# Side-chain swaps in a nanobody against a TfoX/Sxy family protein

Target, a TfoX/Sxy family protein from Pseudomonadota: MSPSAEYVEYVLELLEPIGLLRTSRFFGGVGLYFNSIQFSMMMGNSLYFVVDETTRGKYEQAGMRPFSYMTKKRRIFVRKYFELPEDILTDSEQLRLWASEAIHVAGKTKKHNT

Starting nanobody, numbered sequentially: QVQLVESGGGLVQAGGSLRLSCVVSGSNFYKYVPGWYRQAPGKQRELVAAITRRGIEEYVDSVKGRFTISKDNAKKTVYLQMNSLKPEDTADYFCNLRDWVNSDEEVWGQGTQVTVSS

Computed backbone of the complex, before any changes:
């Protein structure tokens, strides 16, 4: 489900301090890029960040779940993307820290992309 | 409909300076993230500099410390100050506007040539 334009604007304004961001269509939602690295996505009015084994735990402890979608046969879980906790989304300093972490994690999995 | 007109290119000796301008007409300038790109013959177009709505500047490494991007919202104009020019800076320079929300929405100028002689 596509996010609303208003939700995308809201997220981009909060994240602008990290630098030049770019958006692109991504599996029916909006992908978020920093330095050509996709570190985030918006699906519906929810924001997801890239995680790995070292960062996932704090998302899980906050009760967040991975992005999932239905196919004709089953639900698929995308454990690379976890929904950002609401209290992190509304805390500008924490949001930037968690975004920087997600960018670092995404860069490691994409290492030597250039 | 948005149109971009670049100017300020030309021939300059190595070590010299040029100031490029990009005048925007026909739309709301404020919704765009402006940038400068360049393309030398036989090469791919590359980002040179961009400036966010909040004024955060990004540069390709080869121009850091020599080039400065800026904008004037009232004049709907984007600038590239190019100092300490080198022959390898020779290229067509293009102004680009990318929508701040939907990066697939972008507009290009027709370009202005910069030639740096040794």
């Amino acid at each position: 489900m596509s996010p609303s334009a208003e939700y995308v604007e809201y997220v981009l304004e909060l994240l602008e301090p990290i630098g030049l961001l770019r958006t692109s269509r991504f599996f029916g939602g909006v992908g978020l890029y920093f330095n050509s690295i996709q570190f985030s996505m918006m699906m519906g009015n929810s924001l997801y960040f890239v995680v790995d084994e070292t960062t996932r735990g704090k998302y899980e402890q906050a009760g967040m779940r991975p992005f999932s979608y239905m196919t004709k046969k089953r639900r698929i879980f995308v454990r690379k993307y976890f929904e950002l906790p609401e209290d992190i989304l509304t805390d500008s300093e924490q949001l930037r820290l968690w975004a920087s972490e997600a960018i670092h994690v995404a860069g490691k999995t994409k290492k030597h992309n250039t | 409909q948005v149109q971009l007109v670049e100017s300020g290119g030309g021939l300059v000796q190595a070590g010299g300076s040029l100031r490029l301008s990009c005048v925007v007409s026909g739309s709301n300038f404020y919704k765009y993230v402006p940038g400068w790109y360049r393309q030398a013959p036989g090469k791919q177009r590359e980002l040179v500099a961009a400036i966010t709505r909040r004024g955060i500047e990004e540069y390709v490494d080869s121009v850091k410390g020599r080039f400065t991007i800026s904008k004037d919202n009232a004049k709907k104009t984007v600038y590239l100050q190019m100092n300490s020019l080198k022959p390898e800076d020779t290229a067509d320079y293009f102004c680009n506007l990318r929508d701040w929300v939907n990066s697939d929405e972008e507009v290009w100028g027709q370009g202005t040539q910069v030639t740096v002689s040794s």

Nothing here is measured: all structures and binding effects are model predictions.

## Arg54Phe/Ile56Asn

In the nanobody's CDR2, Arg54 salt-bridges target Glu16 and hydrogen-bonds to the Glu13 backbone, while Ile56 rests against target Pro17 and Gly19. Predicted engagement of the target wanes sharply. The mutant has no reliable docking position, perhaps because it surrenders both a charge pair and a nonpolar contact. The starting design remains the parent.

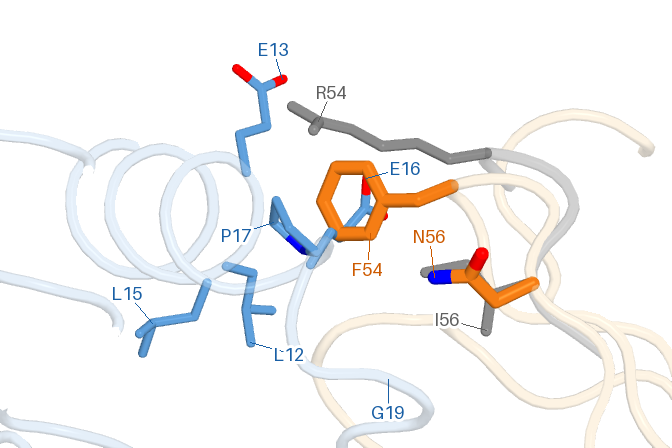
Arg54Phe/Ile56Asn overlaid on the parent's pose near target Glu13, Glu16 and Pro17, with old side chains gray, new ones orange and target residues blue. These views use one predicted model apiece and draw its polar contacts as dashes; the text follows the consensus of the predictions, so the two can differ.

## Arg53Thr

Arg53, also in CDR2, only grazes target Glu13 and Glu16. The predicted binding outlook is strongly negative, with no credible complex. Such light contact doesn't explain the loss, though positive charge may help near these acidic residues.

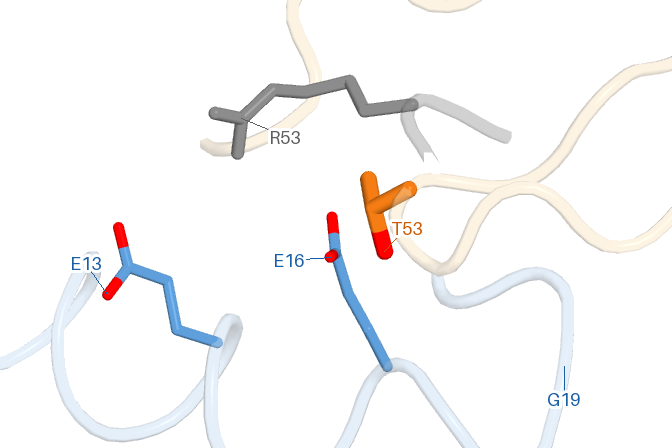
Arg53Thr overlaid on the parent's pose beside target Glu13 and Glu16.

## Glu58Tyr/Trp100Tyr

CDR2's Glu58 leans on target Leu20, and CDR3's Trp100 lies across helical target residues Glu9, Leu12 and Glu13. This pair is predicted to enhance affinity and becomes the parent.

Tyr58 covers target Gly19 and Leu20 and hydrogen-bonds to the Glu16 and Gly19 backbones. Tyr100 keeps the tryptophan's contacts, adding hydrogen bonds to Glu16 and the Glu13 backbone. Binder Arg53 gains a salt bridge to target Glu9, while Arg54 stops leaning on Glu16. Tyrosine's combination of ring and hydroxyl probably suits this partly polar surface, but neither swap can take sole credit.

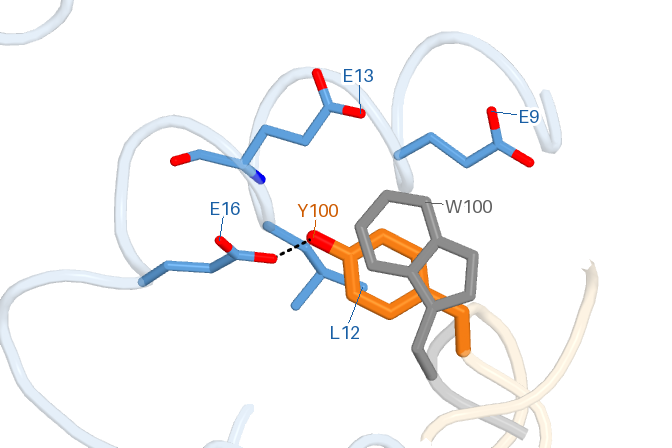
Trp100Tyr against target Glu9, Leu12, Glu13 and Glu16.

## Arg98Gln/Val101Leu

In CDR3, Arg98 hydrogen-bonds to the target's Leu21 backbone. Val101 touches target Val8 and Glu9, and its backbone bonds to Thr23. Modelled engagement weakens, so the parent stays.

Gln98 hydrogen-bonds to target Arg22 instead, and Leu101 loses Glu9. Binder Tyr100 and Asn102 gain backbone bonds to target Thr23, but Tyr100 gives up its bonds to Glu13 and Glu16, suggesting that the loop shifts away from the helix.

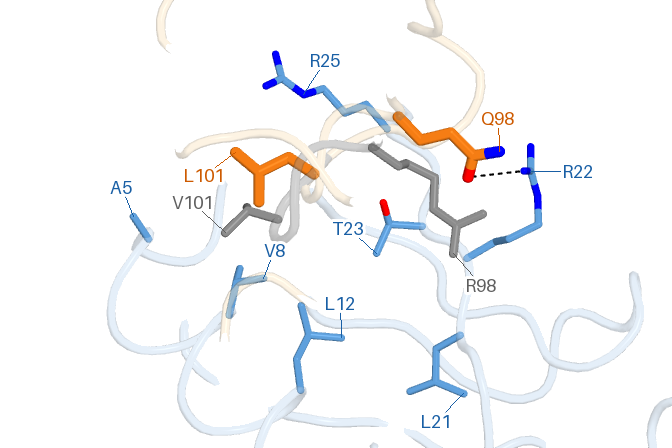
Arg98Gln/Val101Leu near target Val8, Leu21, Arg22 and Thr23.

## Ile56Asn/Val101Leu

Ile56 now sits against target Glu16, while Val101 meets Val8, Glu9 and Thr23. The computed outlook for binding is very poor, and no dependable pose emerges. Leucine's extra reach may crowd the helix, though the swaps can't be separated here.

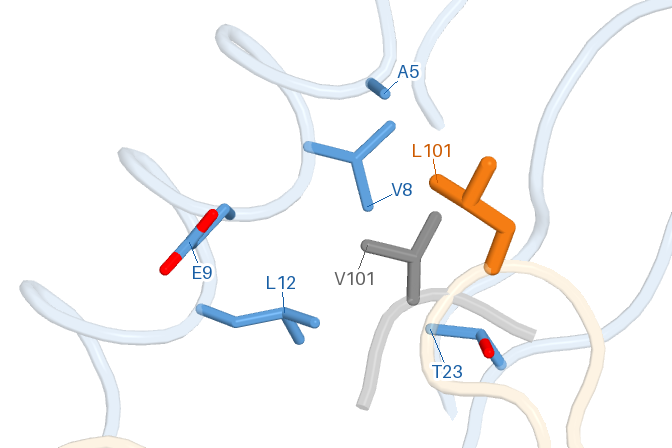
Val101Leu beside target Val8, Glu9 and Thr23.

## Arg54Phe

The parent's Arg54 rests on target Glu13. This swap is predicted to reduce affinity and is dropped. Phe54 touches both Glu13 and Glu16, so contact isn't lacking. An uncharged, rigid ring may simply be a poor partner for these carboxylates.

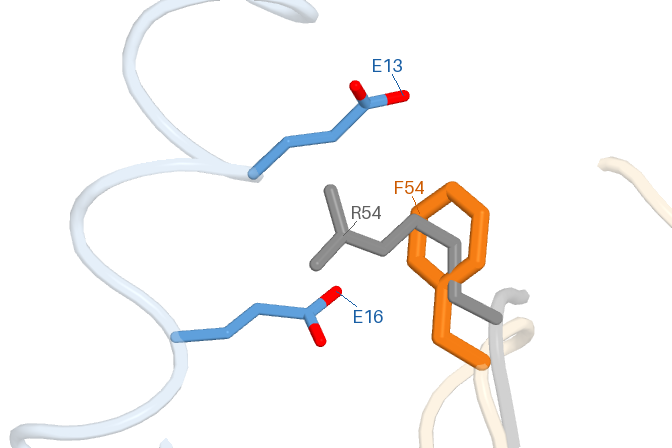
Arg54Phe next to target Glu13 and Glu16.

## Arg54Leu/Ile56Asn

Arg54 and Ile56 lie against target Glu13 and Glu16, respectively. Predicted engagement intensifies, making this mutant the parent.

Leu54 spans both glutamates, plausibly along their nonpolar stems, and Asn56 hydrogen-bonds to Glu16. Asn56 has also appeared in mutants that fare badly, so its value may depend on the accompanying swaps. Evidently position 54 can do without a positive charge.

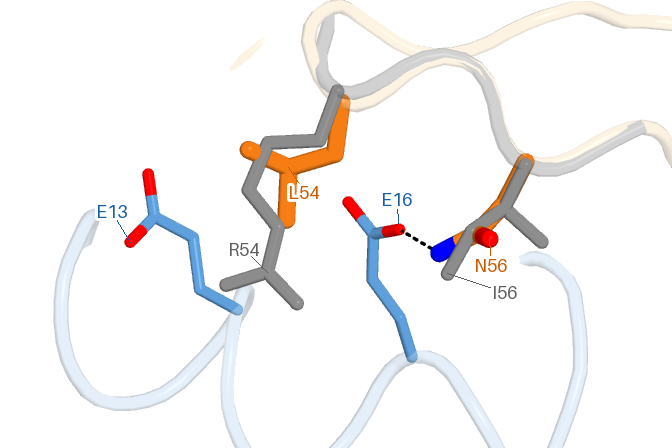
Arg54Leu/Ile56Asn at target Glu13 and Glu16.

## Arg98Thr/Val101Leu

Arg98 lies against target Arg22 despite their like charges. Val101 contacts target Ala5, Val8, Glu9 and Thr23. The binding forecast is strongly negative, and the parent stands.

Thr98 hardly reaches Arg22, and Leu101 loses Ala5 and Glu9. Binder Tyr100 trades its bonds to target Glu13 and Glu16 for a bond to Glu9, while Asn102 and Ser103 add backbone bonds to the target strand. These gains apparently can't offset the altered grip on the helix.

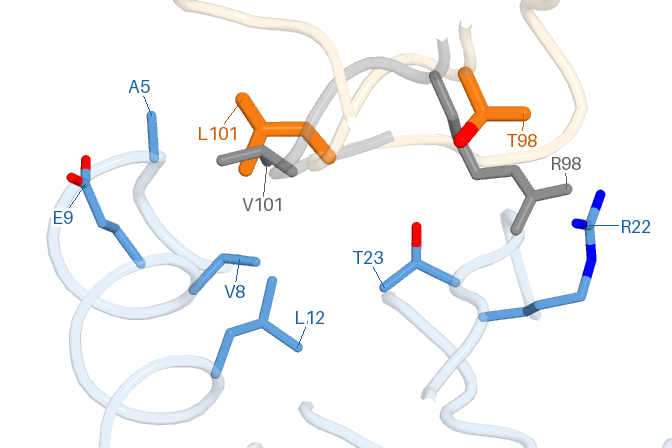
Arg98Thr/Val101Leu near target Ala5, Val8, Glu9 and Arg22.

## Thr52Arg/Leu54His

CDR2's Thr52 touches and hydrogen-bonds to target Glu16, and Leu54 covers Glu13 and Glu16. The model predicts a large drop in affinity, with no settled pose. Arginine looks attractive beside a glutamate, but it may be too bulky here, and histidine could contribute too.

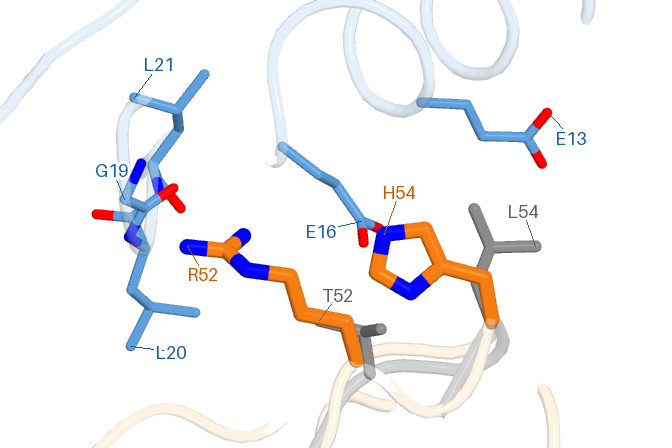
Thr52Arg/Leu54His overlaid on the parent's pose near target Glu13, Glu16 and Leu20.

## Ala50Tyr/Leu54Asn

Ala50 in CDR2 nestles against target Leu20, while Leu54 lies over Glu13 and Glu16. Predicted engagement falls steeply, leaving no trustworthy complex. Tyrosine may not fit the alanine's space, and asparagine offers less nonpolar surface than leucine.

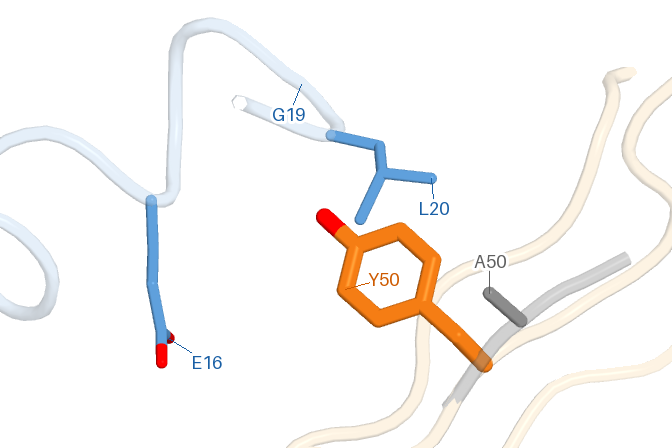
Ala50Tyr near target Glu16, Gly19 and Leu20.

## Arg98Asp/Ser103Asp

Arg98 abuts target Arg22. CDR3's Ser103 touches Arg22 and Thr23, bonding to Thr23 through both its hydroxyl and its backbone. The modelled binding outlook is very unfavorable, and the mutant can't be placed reliably. Aspartate might complement Arg22, but it cannot replace serine's hydroxyl as a donor, and the target is acidic nearby.

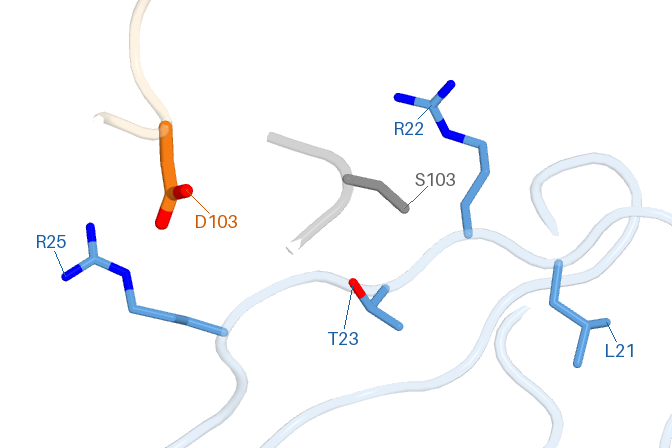
Ser103Asp overlaid on the parent's pose beside target Arg22 and Thr23.

## Val101Leu

Val101 fits against target Ala5, Val8 and Glu9, with its backbone bonded to Thr23. Alone, this swap is predicted to reduce affinity greatly, and no convincing pose forms. The site probably needs valine's compact shape, which makes Leu101 a suspect in the earlier pairs containing it.

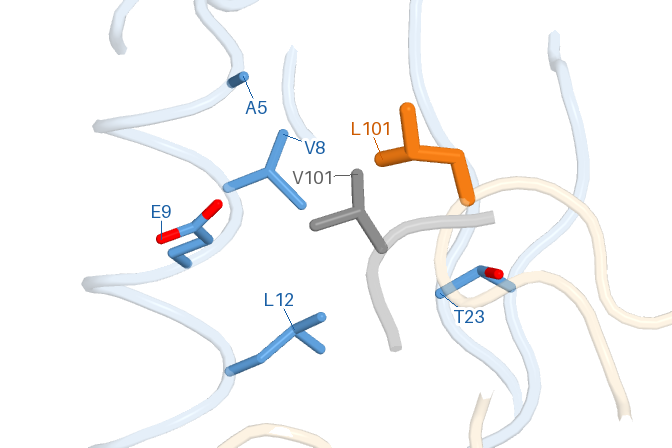
Val101Leu among target Ala5, Val8, Glu9 and Thr23.

## Tyr100Thr

Tyr100 covers target Glu9, Leu12 and Glu13 and hydrogen-bonds to Glu16 and the Glu13 backbone. Computed engagement drops drastically, without a well-defined complex. Threonine keeps a hydroxyl but is probably too short to cover the helix or reach those partners.

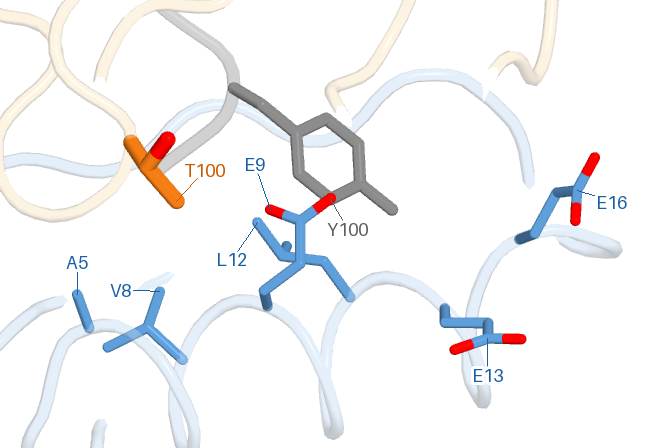
Tyr100Thr facing target Glu9, Leu12, Glu13 and Glu16.

## Tyr58Met

Tyr58 lies over target Gly19 and Leu20 and hydrogen-bonds to the Glu16 backbone. The predicted outlook for binding is much worse. Met58 still touches Gly19 and Leu20 but loses the hydrogen bond, suggesting that the hydroxyl, or the rigid ring positioning it, matters.

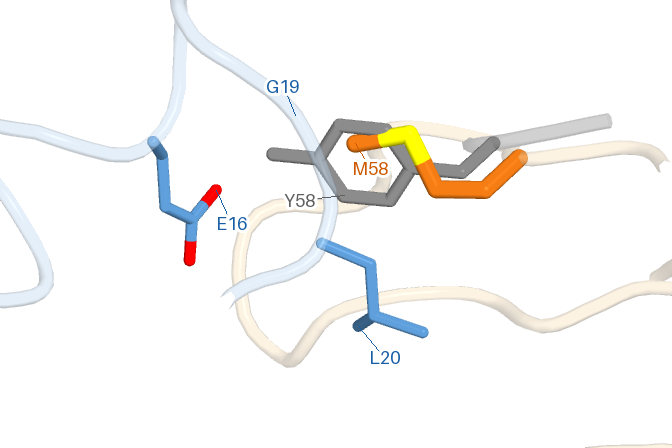
Tyr58Met beside target Glu16, Gly19 and Leu20.

## Arg98Gln/Tyr100His

Arg98 flanks target Arg22, while Tyr100 reaches from Glu9 to Glu16. This pair is predicted to lower affinity substantially, so the parent is kept.

Gln98 hydrogen-bonds to Arg22, but His100 retains only Glu9. Binder Ser103 loses a bond to target Thr23 while gaining a backbone-to-backbone one, and Asp104 meets target Ser24. The smaller ring's lost helix coverage is a likely cause, although Gln98 may share the blame.

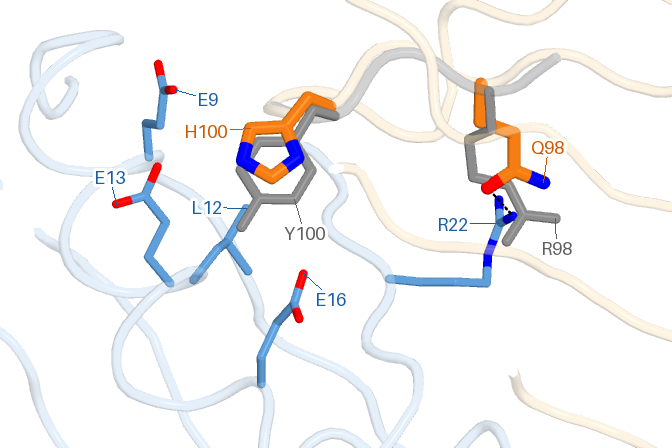
Arg98Gln/Tyr100His near target Glu9, Glu13, Glu16 and Arg22.

## Thr52Gly

Thr52 contacts target Glu16 and hydrogen-bonds to it. Predicted engagement strengthens, and this mutant becomes the parent.

Gly52 scarcely touches Glu16, but the backbones of binder Arg53 and Leu54 now bond to that glutamate. Arg53 also gains a salt bridge to target Glu13, while binder Asp104 loses a bond to Ser24. Removing the side chain probably lets CDR2 close around Glu16.

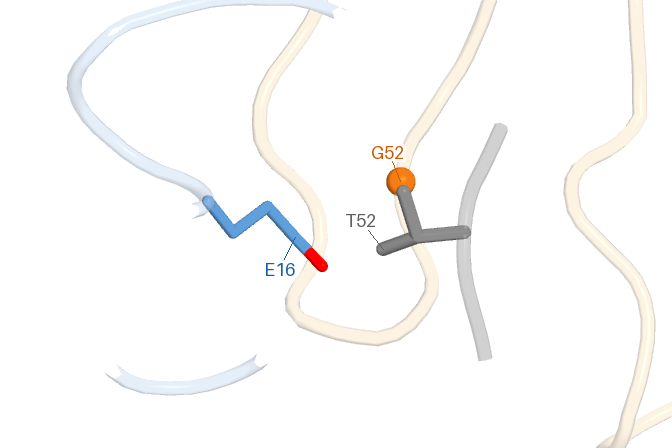
Thr52Gly beside target Glu16.

## Leu54Phe/Arg98Gln

Leu54 covers target Glu13 and Glu16, with its backbone bonded to Glu16. Arg98 touches target Arg22 and bonds to the Leu21 backbone. The computed binding outlook is negative, and the parent stays.

Phe54 extends to target Glu9 and Leu12, Gln98 bonds to Arg22, and the binder gains contacts with Pro17 and Thr23. However, binder Arg53 loses its Glu13 salt bridge, and Tyr100 loses its bonds to the Leu12 and Glu13 backbones. Either swap could be displacing these polar anchors.

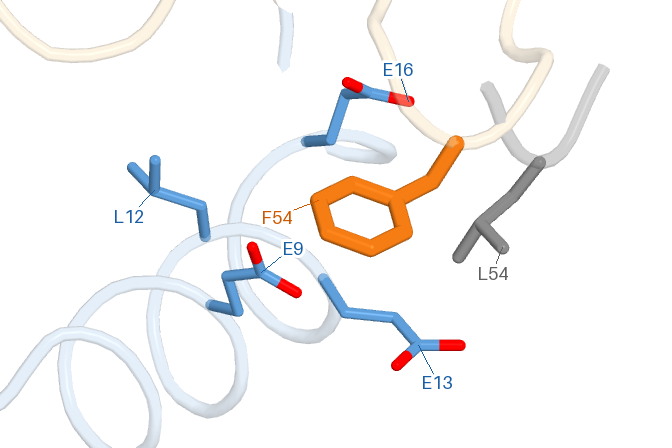
Leu54Phe against target Glu9, Leu12, Glu13 and Glu16.

## What this target wants from a binder

The best design carries Thr52Gly/Arg54Leu/Ile56Asn/Glu58Tyr/Trp100Tyr. It has a confidently modelled interface and is predicted to bind far better than the start.

Final sequence: QVQLVESGGGLVQAGGSLRLSCVVSGSNFYKYVPGWYRQAPGKQRELVAAIGRLGNEYYVDSVKGRFTISKDNAKKTVYLQMNSLKPEDTADYFCNLRDYVNSDEEVWGQGTQVTVSS

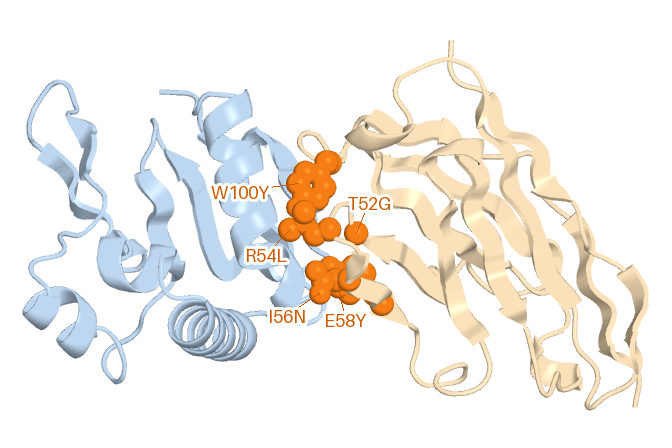
The final complex, with the target pale blue, the nanobody pale orange and the changed side chains as orange spheres.

The predictions favor surrounding target Glu16 with hydrogen-bond donors. In CDR2, that means glycine at 52 to make room for backbone bonds, arginine at 53 to pair with target Glu9 and Glu13, and leucine at 54 together with asparagine at 56. They also favor tyrosines at binder positions 58 and 100, each combining ring contact with hydrogen bonds to the target backbone.

Elsewhere, the preferred design keeps compact Val101 against target Val8, Ser103 bonded to target Thr23, and Ala50 and framework Leu47 against target Leu20. Arg98 stays despite neighboring target Arg22: every mutant replacing it fares worse, though none changes it alone.

The clearest swaps to avoid are leucine at 101, threonine at 53 or 100, methionine at 58 and phenylalanine at 54. Bulk at 50 or 52 and acids at 98 and 103 also look unfavorable, on evidence from pairs only. In these predictions, extra contacts along the target strand do not make up for a weakened hold on its helix.